# An antibody Fv against the RusA endonuclease of phage r1t

Let's begin with the surface our binder covers. It is a stretch of loop and short helix, rich in lysine and tryptophan, together with a few side chains from neighbouring strands. It belongs to the crossover junction endodeoxyribonuclease RusA of Lactococcus phage r1t.

Here is the target: MKFEFEFELDKMPTTQQQKGIKKVKGKLQFYDRRGTNNYSLKAQLMKNKPKECFEKNVPLKLSVTFFYAIKQKKRWWQWKTSRPDLDNLMKNLQDYMTKLRYYSDDSQIVWLEAKKVNDEKNRIEIEITEV

And here is the starting Fv: VH: QVQLVQSGAEVKKPGSSVKVSCKASGGTFSKLALHWVRQAPGQGLEWMGEIDVEYGDIDYNQRFKGRVTITADESTSTAYMELSSLRSEDTAVYYCARFHNTREGSYIDIWGQGTLVTVSS VL: DIVMTQTPLSLSVTPGQPASISCRSSQSLLTPYGRTLLHWYLQKPGQSPQLLIYEISNRFSGVPDRFSGSGSGTDFTLKISRVEAEDVGVYYCMQNWGNPDTFGQGTKLEIK

Modelled complex:
Amino acid sequence: MKFEFEFELDKMPTTQQQKGIKKVKGKLQFYDRRGTNNYSLKAQLMKNKPKECFEKNVPLKLSVTFFYAIKQKKRWWQWKTSRPDLDNLMKNLQDYMTKLRYYSDDSQIVWLEAKKVNDEKNRIEIEITEV
Amino acid sequence: QVQLVQSGAEVKKPGSSVKVSCKASGGTFSKLALHWVRQAPGQGLEWMGEIDVEYGDIDYNQRFKGRVTITADESTSTAYMELSSLRSEDTAVYYCARFHNTREGSYIDIWGQGTLVTVSS
Amino acid sequence: DIVMTQTPLSLSVTPGQPASISCRSSQSLLTPYGRTLLHWYLQKPGQSPQLLIYEISNRFSGVPDRFSGSGSGTDFTLKISRVEAEDVGVYYCMQNWGNPDTFGQGTKLEIK
């Protein structure tokens, strides 16, 4: 399965905030499920969740690309080499996906790929495939 | 279809400055990214810098150490490259060129005709 | 700076024979989408450079199919299957992955 959604990535919850979704000061994230405001990460993941979970013990490949908006057009679709750290982004995302039952057990992920890329828009692309 | 027309040849003395113009037509100037490349007689191509007109974002080859200034004037659809403290080694043809960056490809595709700058005493 | 090294620097070819030009980059030019920012230009005598091949192997609009590009990692090749008289000029490889953009030294192609 493969899907993408816009998300204000500079407002990704920290590792500490993953124990509960927190409202960050201003109208920053996790709230607005409609209109022109950014959706919460949980809401976007719930909206894109497949009807059926992958079977137990099936080996899975998880591929994620975090796209960060940048105004310099020359840098679009090139590597983002600045903070935030990719491992923190993946930990936050995978914690939500596990809680939302995208798969039966996160130990099923035998192949993990993640990229951080400059783009026109802030968005996340996610692909899960059976190996 | 974008066209780039540059100012005419110039003869300059060492220590002076030159300002080469590059007039764009046939596109939306405020959306262009323009690069400057020079070529000394009988030699290869050397990238000098770039401007993204939409954001005014400018980047330089550090080799020139602040001798080069790139600007744009949206009202005349014209970009400029100024090279100061000229030396005989700055004798070259100076090109402006359009940088194209889409999901289909990222490259320089349209070149101006070039401007010969001769630096001699 | 990313150094682009071309070989040979000069090439003399009988019309109708193939030609091959190598370019080596001092580092990877790979982007996140699997595209490699390596391009080939031809400068004919008295003219501005013109784009031939972008991103290793894509022929630019209007370029004859006798021109082809290939490569992987840091090693790239421009091939001309049958050299014609209008192919005379200097061939440059170029990268726009890093700052500054850099060109190879050029390969002058002449007809015997």

Every structure and outcome here is computed rather than measured, with each substitution judged from a predicted interface. Numbering is sequential along each chain and follows no antibody scheme. Binder residues are labelled heavy or light, and each step starts from the incumbent, the best design so far.

At the outset, heavy Glu50 and light Asp101 form salt bridges with target Lys74, and heavy Phe99 rests against it. Light CDR1 lies across target Trp77, Gln78 and Trp79.

## The tryptophan loop and the lysines beside it

We open with heavy Asp57Thr and light Pro32Ser, and predicted binding drops. Heavy Asp57 hydrogen bonds to target Gln72, while light Pro32 nestles against target Trp77, Gln78, Trp79 and Val117. The variant has no reliable bound position. Serine may be too small and polar for that largely hydrophobic patch, but either substitution could be responsible.

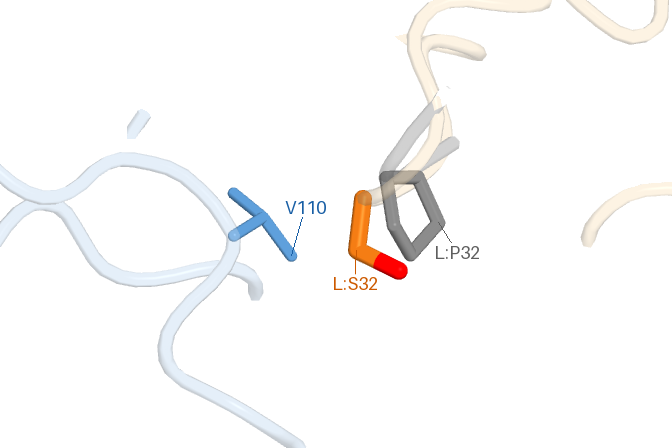
Light Pro32Ser with target Val110, the old binder laid onto the new pose, showing the old side chain in gray, the new one in orange and the target in blue. In every panel, a dashed line is a polar contact in that particular model; some don't hold up in repeat predictions, and the text doesn't count them.

Against the incumbent, heavy Asp59Tyr with heavy Phe99Gln likely loses on predicted binding. Heavy Asp59 only grazes target Arg75, whereas the ring of heavy Phe99 lies against target Lys74. Aromatic rings suit both the hydrocarbon stem and the charge of a lysine, so losing this one is a plausible cost. With two changes and no dependable new pose, that remains an inference.

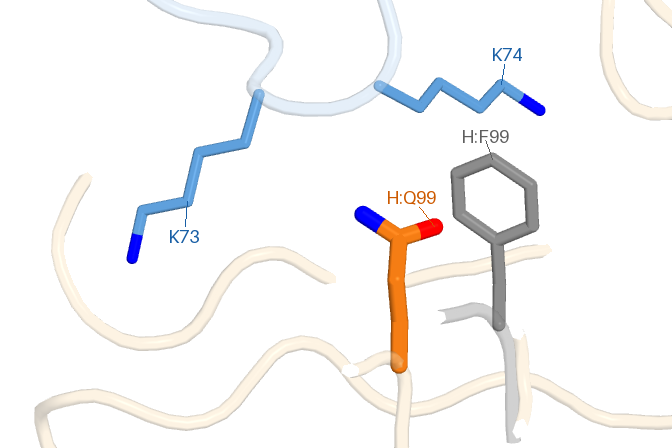
Heavy Phe99Gln beside target Lys73 and Lys74.

The binder bearing light Thr31Pro is predicted to stick less well than the incumbent. The threonine just brushes target Trp77 and Trp79, and the proline variant cannot be placed with confidence. Proline restricts the backbone, so a second one next to light Pro32 may distort the loop.

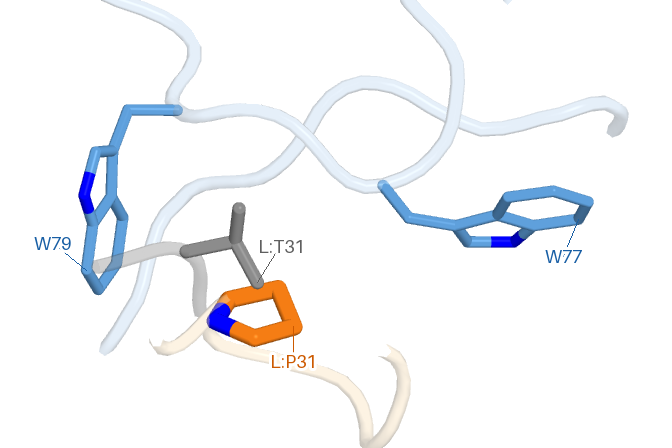
Light Thr31Pro near target Trp77 and Trp79.

With light Thr31Arg, the modelled binder may well bind less avidly. The same faint contacts give way to another uncertain pose. Arginine brings length and positive charge toward an already basic surface. Since two such different replacements both lose, the threonine may matter mainly for the shape of its loop.

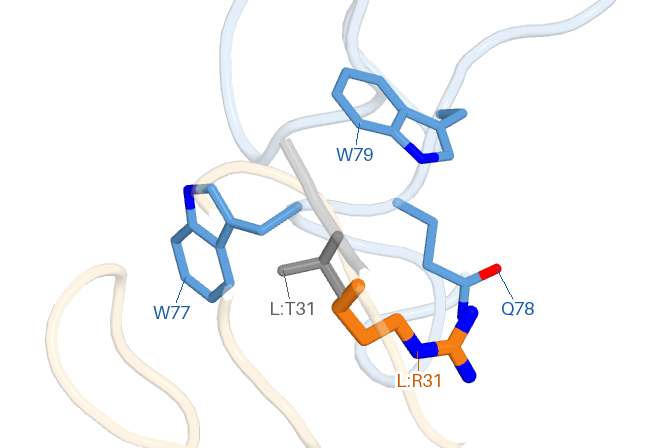
Light Thr31Arg with target Trp77, Gln78 and Trp79.

## The heavy-chain rim

Our modelling suggests that heavy Lys31Asp hinders recognition of the target. You might expect an acid to suit a basic patch, but this lysine has no consistent target partner, and the variant yields no convincing complex. The contacts don't explain the loss.

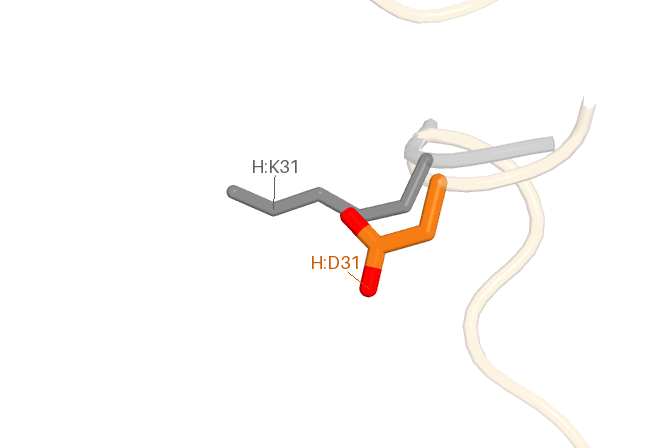
Heavy Lys31Asp, with the old binder laid onto the new pose and no target residue near enough to draw.

The computed verdict on heavy Tyr55Phe with heavy Thr102Val is that the pair seems not to matter for binding. Where the tyrosine skims target Lys71, phenylalanine settles against target Lys71, Lys73 and Trp76. Heavy position 102 stays at the fringe of target Trp77. Elsewhere, target Lys73 gains a salt bridge with heavy Asp52 and a hydrogen bond to the backbone of heavy Lys31. However, heavy Glu50 lets go of target Lys74, and heavy Asp57 stops packing against target Gln72. The gains and losses may cancel, and we keep the starting design.

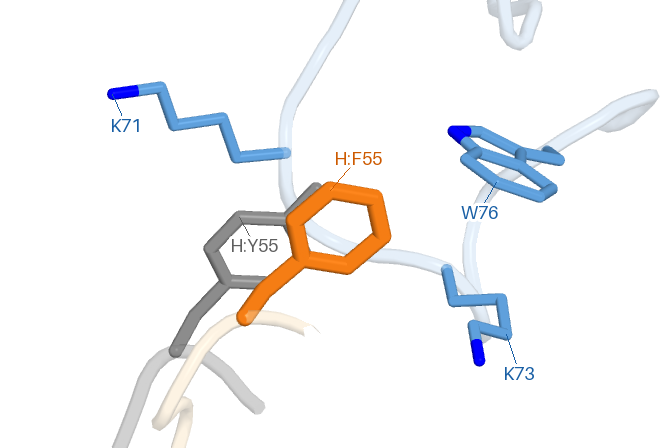
Heavy Tyr55Phe among target Lys71, Lys73 and Trp76.

## The light-chain loops and the aromatic patch

Given light Asn96Leu, binding is predicted to drop. This CDR3 asparagine makes only glancing contact with target Lys74 and Gln78, and the leucine variant has no trustworthy pose. Leucine is similar in size but lacks side-chain hydrogen bonding, so perhaps the amide helps organize the loop.

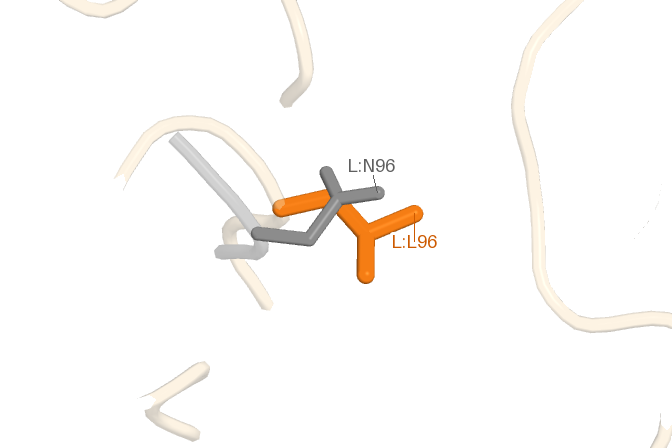
Light Asn96Leu, with no target residue close enough to draw.

Set against the incumbent, heavy Phe99Leu with light Pro32Ile likely loses on computed binding. Both positions stay hydrophobic, yet the bound arrangement becomes uncertain. We have removed the aromatic ring beside target Lys74 and the rigid proline against the tryptophan loop. Shape may count for more than greasiness here, though we can't separate the two effects.

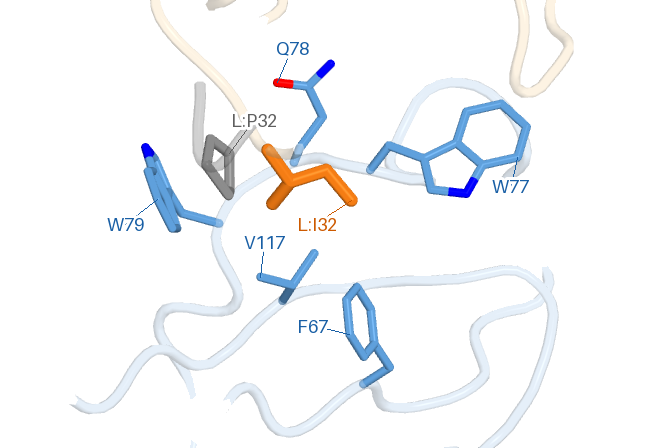
Light Pro32Ile with target Phe67, Trp77, Gln78, Trp79 and Val117.

The binder bearing heavy Tyr55Asp and light Leu30Trp is expected to stick better than the incumbent. Light position 30 keeps its backbone hydrogen bond to target Trp79, and now its broad indole lies against that tryptophan too. The heavy aspartate only skirts target Lys71 and Lys73. The added aromatic packing is the likelier explanation, although this step doesn't isolate it. Both substitutions go into the new incumbent.

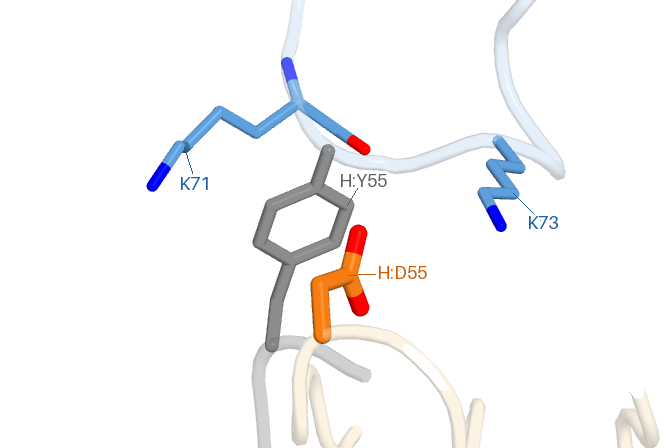
Heavy Tyr55Asp near target Lys71 and Lys73.

With heavy Asp55Tyr and light Tyr33Phe, the binder may well bind more avidly, by prediction. The restored heavy tyrosine now presses against target Lys71, Lys73 and Trp76. Light position 33 gives up its contact with target Trp77 and its hydrogen bond to target Arg123, and instead meets target Phe67 and Val117. Those nonpolar neighbours plausibly suit a ring without a hydroxyl.

Meanwhile, heavy Asn101 reaches target Trp77, and the backbones of light Asn96 and Trp97 hydrogen bond to target Arg75. We can't divide the credit between the substitutions, and both carry forward. The incumbent now differs from the start only by light Leu30Trp and Tyr33Phe.

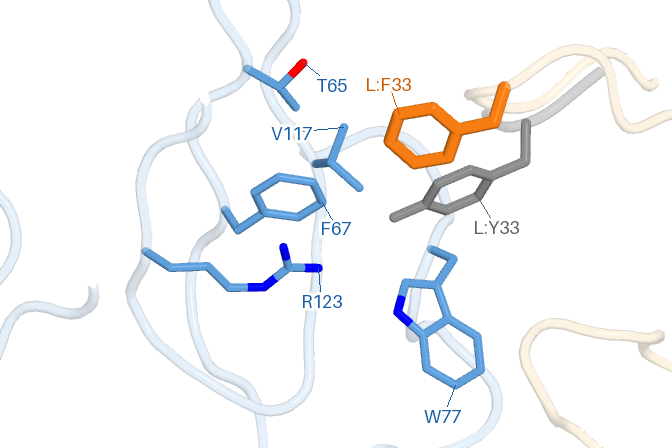
Light Tyr33Phe with target Thr65, Phe67, Trp77, Val117 and Arg123.

Our modelling suggests that heavy Thr102Trp with light Arg35Phe severely hinders recognition. Both original residues sit at the very edge of target Trp77, and after the change no credible pose emerges. Two bulky rings may crowd that tryptophan or disturb the loops around it.

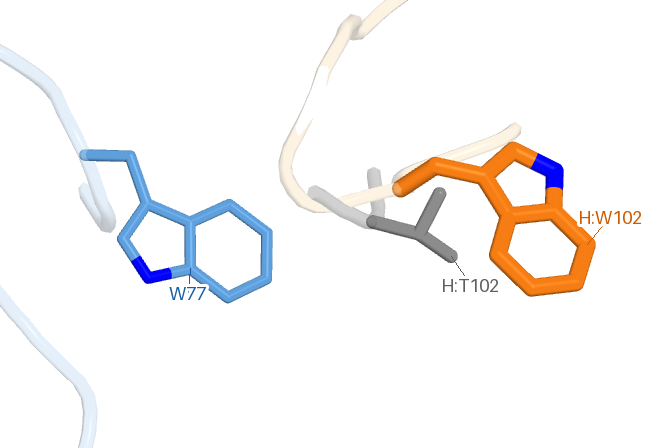
Heavy Thr102Trp beside target Trp77.

## Around target Lys74 and Arg75

For light Trp97Leu with light Asp101Trp, the computed verdict is that binding probably suffers. The leucine barely reaches target Gln78, and target Arg75 loses its hydrogen bonds to the backbone at light positions 96 and 97. At light position 101, packing replaces the salt bridge to target Lys74. Heavy Asp59 picks up a bridge to that lysine and heavy Glu54 leans on target Lys73, but apparently this falls short of compensating. The incumbent stays.

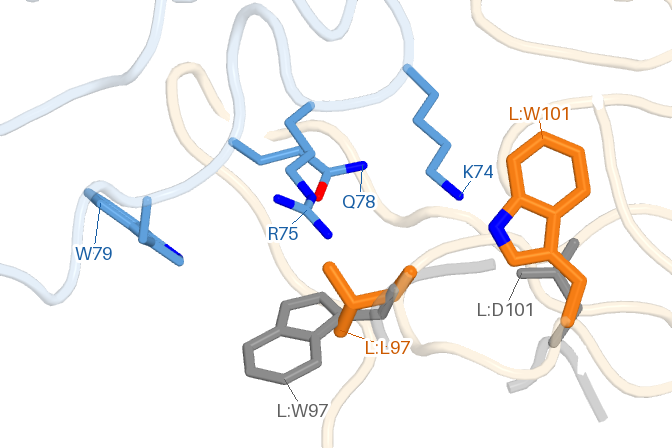
Light Trp97Leu and Asp101Trp with target Lys74, Arg75, Gln78 and Trp79.

Given heavy Phe99Ala and light Gly98Arg, predicted binding drops steeply. Alanine removes the ring against target Lys74, while arginine puts bulk and positive charge where a glycine just brushes target Arg75. A cavity and charge repulsion are both reasonable suspects, but the new pose is too uncertain to tell us more.

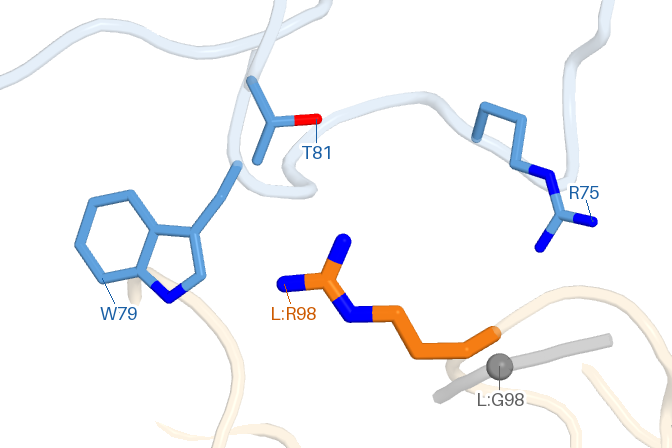
Light Gly98Arg with target Arg75, Trp79 and Thr81.

Against the incumbent, heavy Glu50Tyr likely wins on predicted binding. The glutamate offers target Lys74 both packing and a salt bridge, and tyrosine keeps only the packing. Heavy Glu54 also loses a bridge to target Lys73, while heavy Asn101 gains a hydrogen bond to the backbone of target Lys74. With light Asp101 already supplying a countercharge, that lysine may be better served by another aromatic wall than by a second acid. This substitution carries forward.

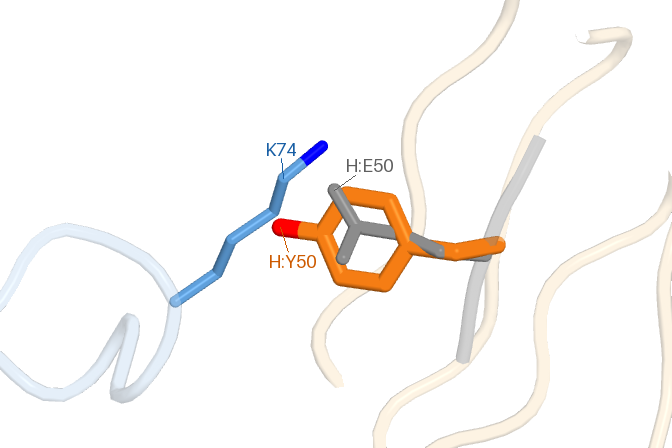
Heavy Glu50Tyr beside target Lys74.

The binder bearing light Asn99Asp is predicted to stick about as well as the incumbent. The asparagine hardly meets target Arg75, whereas aspartate forms salt bridges with target Lys74 and Arg75, and the backbone of light Gly98 also bonds to that arginine. The cost of stripping water from the charges may offset these gains. We don't keep the substitution.

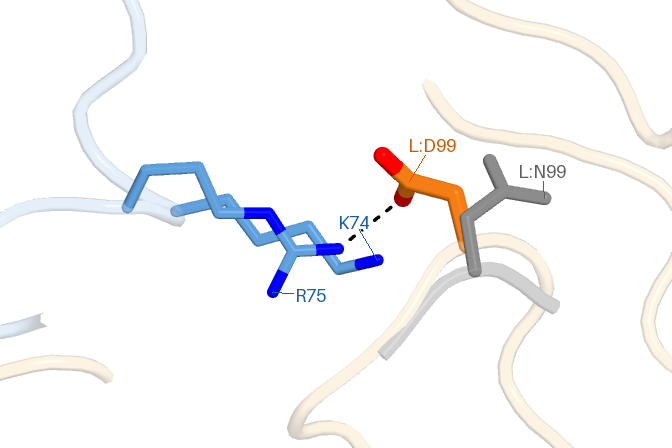
Light Asn99Asp with target Lys74 and Arg75.

## The whole interface

The best design carries heavy Glu50Tyr, light Leu30Trp and light Tyr33Phe. It is predicted to bind far better than the start, and confidence in its modelled interface is moderate.

Here is its sequence: VH: QVQLVQSGAEVKKPGSSVKVSCKASGGTFSKLALHWVRQAPGQGLEWMGYIDVEYGDIDYNQRFKGRVTITADESTSTAYMELSSLRSEDTAVYYCARFHNTREGSYIDIWGQGTLVTVSS VL: DIVMTQTPLSLSVTPGQPASISCRSSQSLWTPFGRTLLHWYLQKPGQSPQLLIYEISNRFSGVPDRFSGSGSGTDFTLKISRVEAEDVGVYYCMQNWGNPDTFGQGTKLEIK

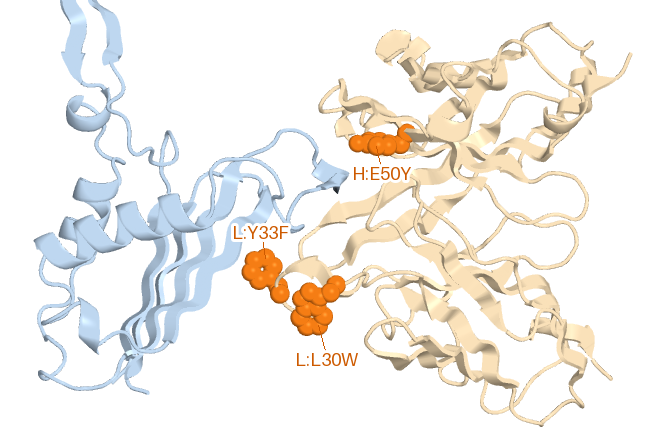
The whole final complex, with the target in pale blue, the binder in pale orange and the side chains that differ from the start as orange spheres.

So what does this target want? Around target Lys74, the predictions favor rings at heavy His35, Tyr50 and Phe99, with an acid at light Asp101. Heavy Asn101 supplies an amide to bond with the backbone of target Lys73 and Lys74, and the light CDR3 backbone holds target Arg75. At the rim, heavy Tyr55 covers target Lys73 and Trp76, and heavy Asp57 meets target Gln72.

Over the aromatic patch, they favor a large ring at light Trp30 against target Trp79, a compact proline at light position 32, and a nonpolar ring at light Phe33 against target Phe67 and Val117.

They also favor leaving light Thr31, light Asn96 and heavy Lys31 as they are. On the evidence of paired substitutions, they discourage removing the ring of heavy Phe99, crowding target Trp77, or placing a positive charge beside target Arg75. Basic as this surface is, extra salt bridges alone bring no predicted advantage.